# Designing a minibinder against a zinc/iron-chelating domain-containing protein

The target is a zinc/iron-chelating domain-containing protein from Bacteroidota.

Target sequence: MPHTAYETNLQTIAVAATEKEEENDHFMRSLRHYDGAMLDEMAHRVYEDVNAAIDCTTCGNCCKTLVVNITSPEIERLAVFMQMEEAALRDKYIEESLAGNCFINSIPCHFLSGTSCSIYTERFTECRDFPHLHKPGFRERFLGTLLHYGSCPIIYNTVEQMKKELNFTE

Starting binder, the first reference: MSREELDEILDEFPEVYELLRRRRSSRRRRERRELVVLFNFFMYNGPDDEEVRRRVREGLEELRERLA

Predicted complex (target, then binder):
Amino acid sequence: MPHTAYETNLQTIAVAATEKEEENDHFMRSLRHYDGAMLDEMAHRVYEDVNAAIDCTTCGNCCKTLVVNITSPEIERLAVFMQMEEAALRDKYIEESLAGNCFINSIPCHFLSGTSCSIYTERFTECRDFPHLHKPGFRERFLGTLLHYGSCPIIYNTVEQMKKELNFTE
Amino acid sequence: MSREELDEILDEFPEVYELLRRRRSSRRRRERRELVVLFNFFMYNGPDDEEVRRRVREGLEELRERLA
């Protein structure tokens, strides 16, 4: 049972992520040695256990650290929701990347209130699906997963448990 | 992104990989943010979409030129 065994202290996780940079590079590369469907099945089971034990609404750290892509339809809907002209909303909240992707122009996110999202029912798809550990392609997505290893307790503990399940050694 | 494409990126764009993976690279925070946005767009929203793949490759080449 994974109840109190998981690490949820954000500072401890951040320090561990720094200390384990080389370890996690080796782990990521080791994933190519496994069957992808097997990895997905394991990750889904591990994620379900970790996610059941860690309440994201008491954490809020992804809103403090995540760079969130937003689509044009989502910007349009947000403008209606906030009763703003779209141009004003884009100027206040949105930045455009070099590749033309729109994203929230602030970290922490403008919509963080305490430990939760002030627009929770209107959350952007990327936030709704985060940390994406329920999706197929665990190996293929793993570089993205590692970007958030030091800031998300669910990702941290899922990855650490995956190492144990796979008998990973450096 | 397929397994082959990820391996290609790791081999052909080592400076991008270093920037993406190493959180302590504060000198290139803007470039790292651009890269994180690009990878989040690709890896989470549409890795199989041909237009998404095309835009990701274009973005990687542009960042590589800025990093050079």

The structures and the effects on binding described here all come from computation, not experiment.

## The binder's helices and the target's Leu98 loop

What happens with Arg3Glu + Glu34Gln, in the binder's helices 1 and 2?

Prediction: Affinity is about the same, and the reference stays. Binder Arg3 lies near target Arg32 and Arg139, while binder Glu34 lies near target Glu95, rests against Ser97 and Leu98, and hydrogen-bonds to the Leu98 backbone. The edits could relieve both like-charge pairings, but the new design cannot be placed reliably, so its contacts are unknown.

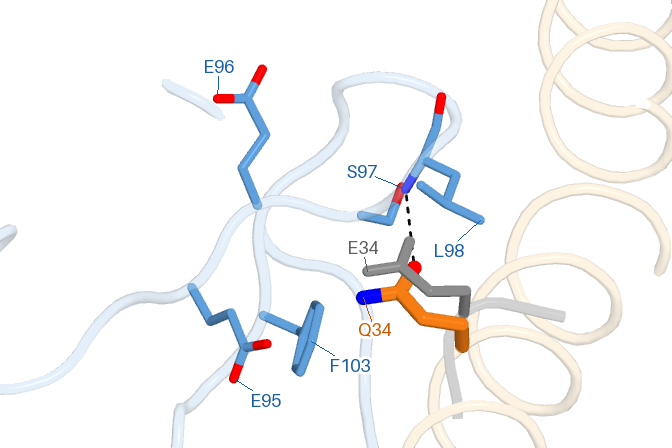
Glu34Gln near target Glu95, Ser97 and Leu98, with the old side chain gray, the new one orange and target residues blue. Each close-up shows one of several predicted models, with close polar atoms joined by dashes; only those that persist from model to model count as bonds in the text.

How does Leu20Ile, in helix 1, compare?

Prediction: Affinity is essentially unchanged, and the edit is not kept. Binder Leu20 sits against target Leu143 and Leu147, a hydrophobic patch on a helix. Isoleucine has the same size and greasiness with different branching, which may explain the tie, although its pose is uncertain.

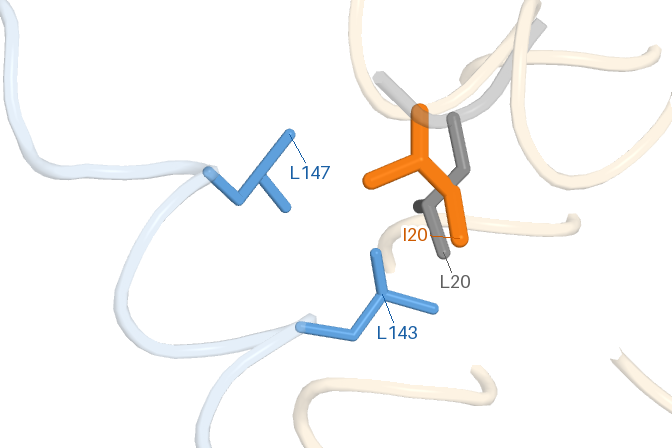
Leu20Ile beside target Leu143 and Leu147.

What does Arg55Val + Arg66Phe do in helix 3?

Prediction: Affinity stays level, so the reference stands. Binder Arg55 only grazes target Ala99 and Gly100, and valine makes no lasting contact. Binder Phe66 leans on target Leu98 just as arginine does, suggesting that either a ring or arginine's hydrocarbon stem can cover it. Elsewhere, binder Met43 gains contact with target Gly144, and binder Pro47 with target Glu140, without net benefit.

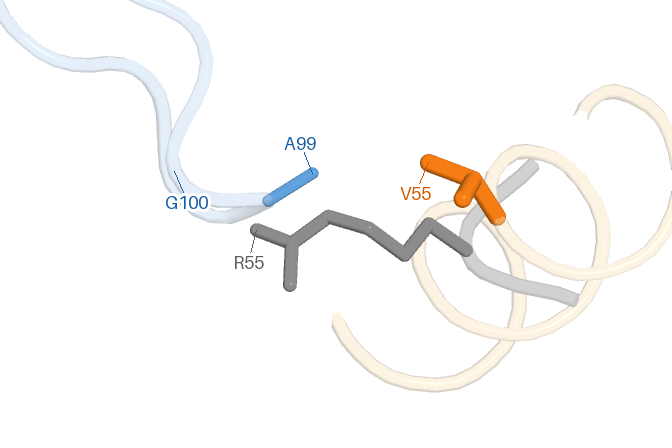
Arg55Val near target Ala99 and Gly100.

And Arg55Met on its own?

Prediction: There is little change in affinity, and the starting design remains the reference. The methionine brushes target Ala99 and Asn101, much as arginine skims this loop. Binder Asn40 gains a hydrogen bond to target His148, and binder Met43 meets target Gly144. Together with the valine design, this suggests that the charge at position 55 matters little here.

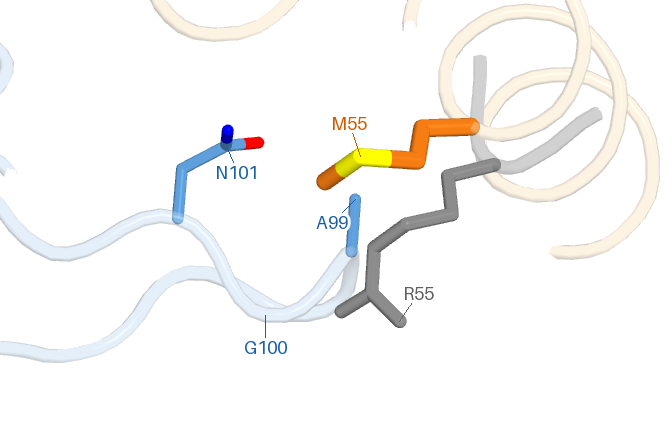
Arg55Met near target Ala99, Gly100 and Asn101.

## Along helix 2

What follows from Asn40Phe, in the binder's helix 2?

Prediction: Affinity is lower, so Asn40 stays. Its amide hydrogen-bonds to the backbone of target Val67. Phenylalanine cannot make that side-chain bond and needs more room. Either could account for the loss, but the variant has no dependable pose to tell them apart.

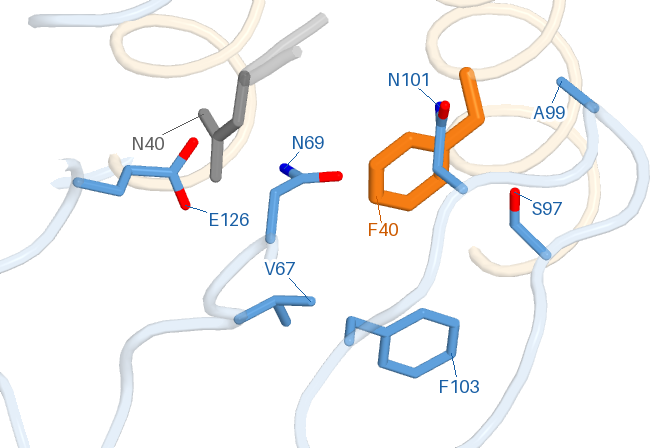
Asn40Phe laid onto the earlier design's pose, among target Val67, Asn69, Phe103 and Glu126.

How does Arg33Lys + Asn45Gln, in the same helix, fare?

Prediction: Affinity is higher, and this design becomes the reference. Binder Lys33 keeps arginine's salt bridge to target Glu95 and its contact with Phe103, but leaves Val67. Binder Gln45 gives up asparagine's hydrogen bond to target Glu126 and just reaches Arg141.

Other binder residues gain partners on the target: Asp11 forms a salt bridge with Arg29, Asn40 hydrogen-bonds to His148, and Met43 rests on Pro131. The benefit may lie in these wider adjustments, and neither edit can be credited alone.

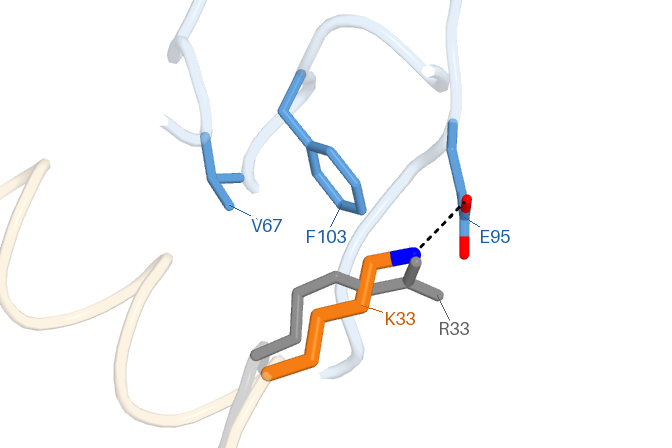
Arg33Lys with target Val67, Glu95 and Phe103.

What about Leu38Asn, also in helix 2?

Prediction: Affinity is far lower, and the edit is dropped. Binder Leu38 makes only glancing contact with target Ala99 and Asn101, too little to explain such a loss, and the variant's placement is unresolved. Leucine may support the binder's own fold, since asparagine is polar and less suited to a helix.

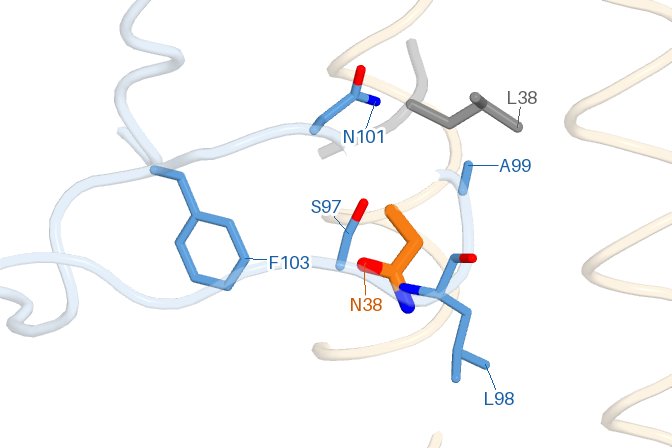
Leu38Asn laid onto the earlier design's pose, near target Leu98, Ala99 and Asn101.

## Around target Glu21 and Glu140

Where does Arg21Ala + Glu62Asp, in helices 1 and 3, leave the binder?

Prediction: The pair has lower affinity and is not carried forward. In the reference, binder Arg21 lies against target Leu146, and binder Glu62 lightly meets target Leu98. Both edits shorten a side chain, so lost reach is a plausible cause. The new pose is uncertain, however, and the two effects cannot be separated.

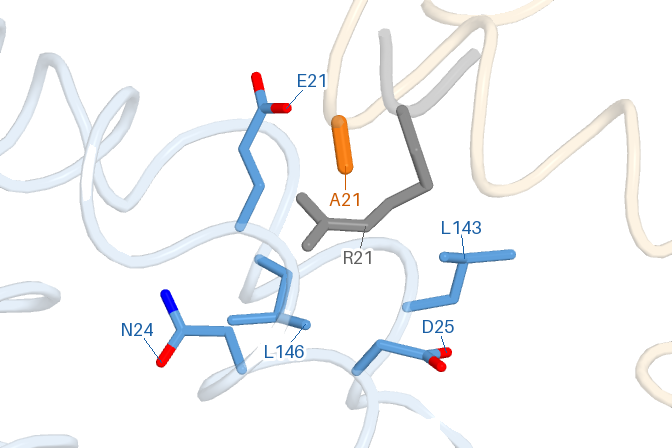
Arg21Ala near target Glu21, Asp25, Leu143 and Leu146.

What is the effect of Leu6Thr + Phe42Tyr, in helices 1 and 2?

Prediction: Affinity comes out lower, leaving the reference in place. Binder Phe42 presses against target Glu140 and Arg141, whereas tyrosine only skims Glu140. Neither residue at position 6 has a steady target contact. Binder Arg3 gains contact with target Arg139, but binder Asp11 loses its bridge to target Arg29, and binder Met43 leaves target Pro131 and His148. The added ring hydroxyl may fit poorly, or threonine may loosen the binder's fold.

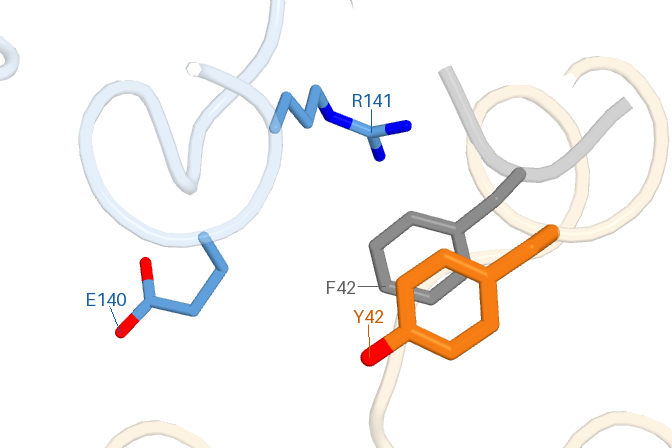
Phe42Tyr beside target Glu140 and Arg141.

How does Arg22Lys + Pro47Arg, in helix 1 and the loop after helix 2, compare?

Prediction: This design is lower in affinity, and neither edit is kept. Binder Arg22 hardly reaches target Glu21, while binder Pro47 rests on target Glu140. An arginine might pair with that glutamate, but it also removes proline's rigidity and brings positive charge near target Arg141. With two edits and no reliable pose, these remain possibilities.

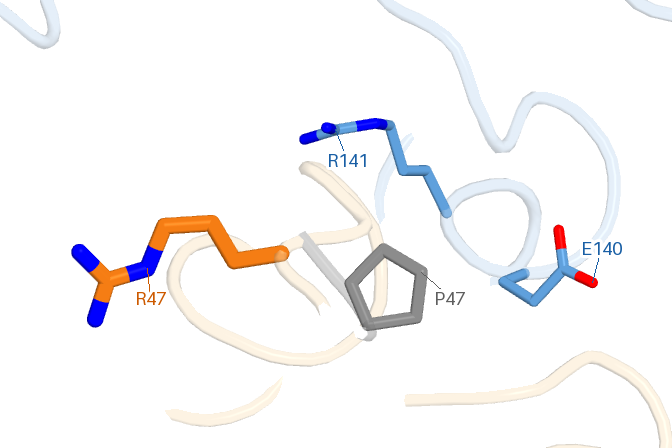
Pro47Arg laid onto the earlier design's pose, near target Glu140 and Arg141.

## The middle of helix 1

What does Phe13Met do in the binder's helix 1?

Prediction: It gives higher affinity and joins the reference. Neither side chain touches the target consistently, and the only contact change is that binder Val37 leaves target Asn101. The contacts do not explain the gain, though flexible methionine may let the binder's helices settle differently.

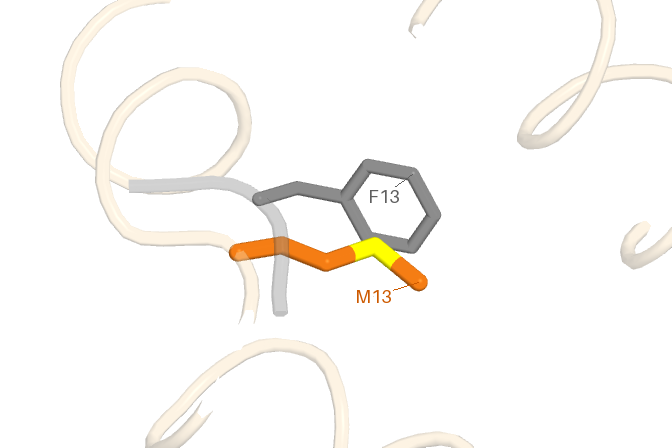
Phe13Met, with no target residue close enough to be drawn.

What comes of Glu18Phe + Glu34Gln, in helices 1 and 2?

Prediction: Affinity is higher, and both edits are carried forward. Binder Glu18 has no steady partner, whereas Phe18 lies against target Asp25. Binder Gln34 keeps glutamate's contacts with target Ser97 and Leu98, including the backbone hydrogen bond. Each edit removes a negative charge near acidic target residues, which may help, but neither is tested alone.

The pose also shifts. Binder Tyr17 gains contact with target Leu146, binder Arg21 meets target Glu21, and binder Lys33 hydrogen-bonds to the target's Asn105 backbone. Binder Arg3 moves away from target Arg139. Binder Asp11 loses a salt bridge to target Arg32, and binder Asn40 loses its bond to the target's Val67 backbone.

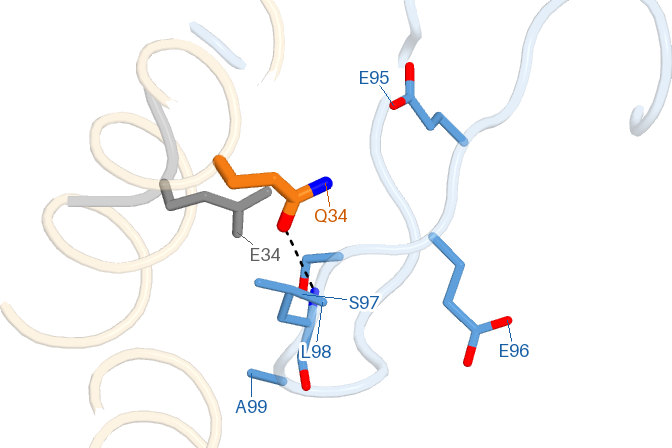
Glu34Gln near target Glu95, Ser97, Leu98 and Ala99.

And Pro14Val, in helix 1?

Prediction: Higher affinity makes this the new reference. Binder Pro14 sits against target Leu143, while valine only brushes Met28 and Leu143, so tighter local packing is an unlikely cause. Valine restores the backbone NH that proline lacks and may relax the helix.

Binder Tyr17 gains a hydrogen bond to target Asp25, and binder Asp11 regains its bridge to target Arg32. Against that, binder Arg3 again approaches target Arg139, binder Leu20 leaves target Leu147, and binder Lys33 loses its bonds to target Glu95 and Asn105.

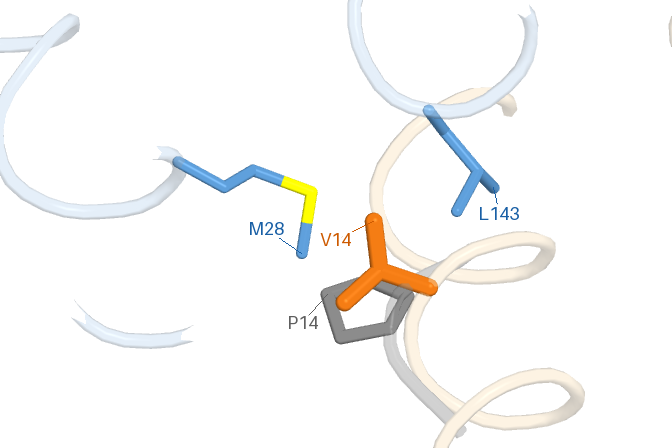
Pro14Val beside target Met28 and Leu143.

## The target-facing sides of helices 2 and 3

What happens with Ser25Gly + Gly59Ala, in helices 2 and 3?

Prediction: Affinity is about equal to that of the reference, which stays. Binder Gly59 scarcely meets target Leu98, and alanine's methyl group settles against both Leu98 and Ala99. Position 25 has no lasting target contact either way. Binder Arg28 gains a salt bridge to target Glu21 and binder Arg32 rests on target Leu147, while binder Gln34 leaves target Ser97.

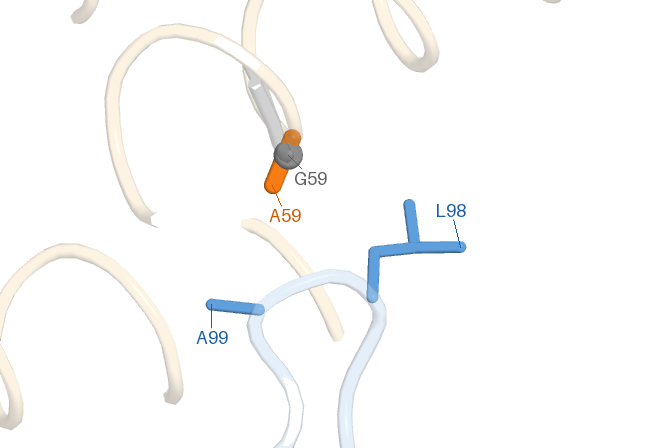
Gly59Ala beside target Leu98 and Ala99.

What if the partner edit lies in helix 1, as in Glu12Gly + Gly59Ala?

Prediction: Affinity hardly moves, and neither edit is adopted. Binder Ala59 again meets target Leu98 and Ala99, while position 12 has no steady partner before or after. The added methyl may be worth little, or a helix-loosening glycine may cancel its benefit in both designs.

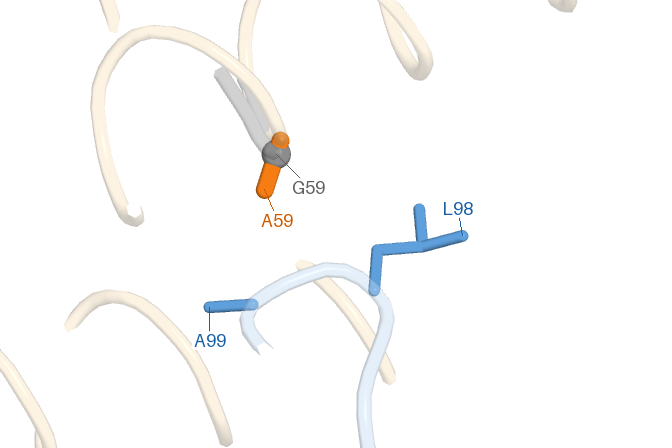
Gly59Ala with target Leu98 and Ala99.

How does Phe39Met, in helix 2, fare?

Prediction: Affinity is far lower, so Phe39 stays. Its ring lies across target Arg141, Leu143 and Gly144, whereas methionine touches Leu143 and Leu147. Binder Tyr17 also loses target Met28 and Leu146, and binder Arg32 loses its hydrogen bond to the target's Leu147 backbone. A flat, rigid ring probably covers the surface that glycine leaves open and steadies neighbouring contacts in a way a flexible chain cannot.

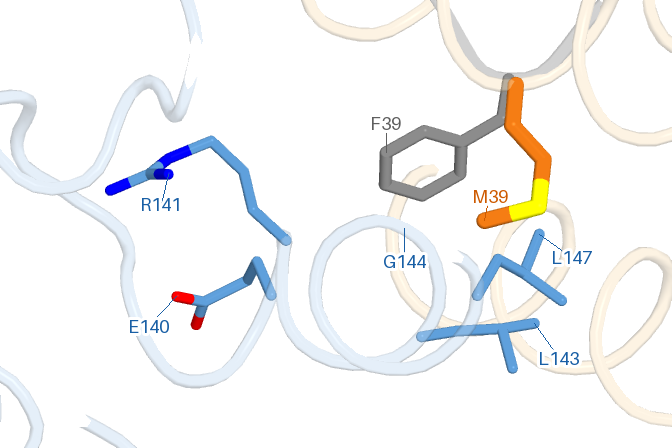
Phe39Met among target Arg141, Leu143, Gly144 and Leu147.

## The whole interface

The best design carries Phe13Met + Pro14Val + Glu18Phe + Arg33Lys + Glu34Gln + Asn45Gln. Its predicted affinity is far higher than the starting binder's, and its interface is modelled with confidence.

Final sequence: MSREELDEILDEMVEVYFLLRRRRSSRRRRERKQLVVLFNFFMYQGPDDEEVRRRVREGLEELRERLA

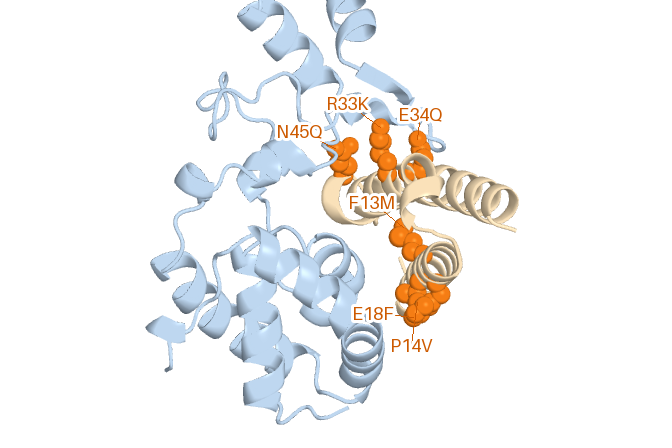
The final complex, with the target pale blue, the binder pale orange and side chains that differ from the start as orange spheres.

The predictions favor aromatic cover for the target's helices. Binder Phe39 belongs over target Arg141, Leu143 and Gly144, and Tyr17 against target Met28, Leu143, Leu146 and Leu147. Binder Phe18 extends this cover across target Asp25, Met28 and Arg29, while the long, positive Arg21 pairs with target Glu21 and Asp25. Of these positions, only 39 is tested alone.

Elsewhere, the favored design sets binder Lys33 and Val37 against target Val67 and Phe103, and uses amides for hydrogen bonds: Gln34 to the target's Leu98 backbone and Asn40 to target Glu126. The predictions also prefer leucine at binder position 38, methionine at 13 and valine at 14, despite their modest or absent target contacts.

The edits to avoid, by these predictions, are methionine in place of the ring at 39, polar asparagine at 38 and bulky phenylalanine at 40. Paired edits give weaker grounds for keeping binder Arg21, Phe42 and Pro47. Adding hydrophobic groups to helix 3 near the target's Leu98 loop brings no clear predicted gain.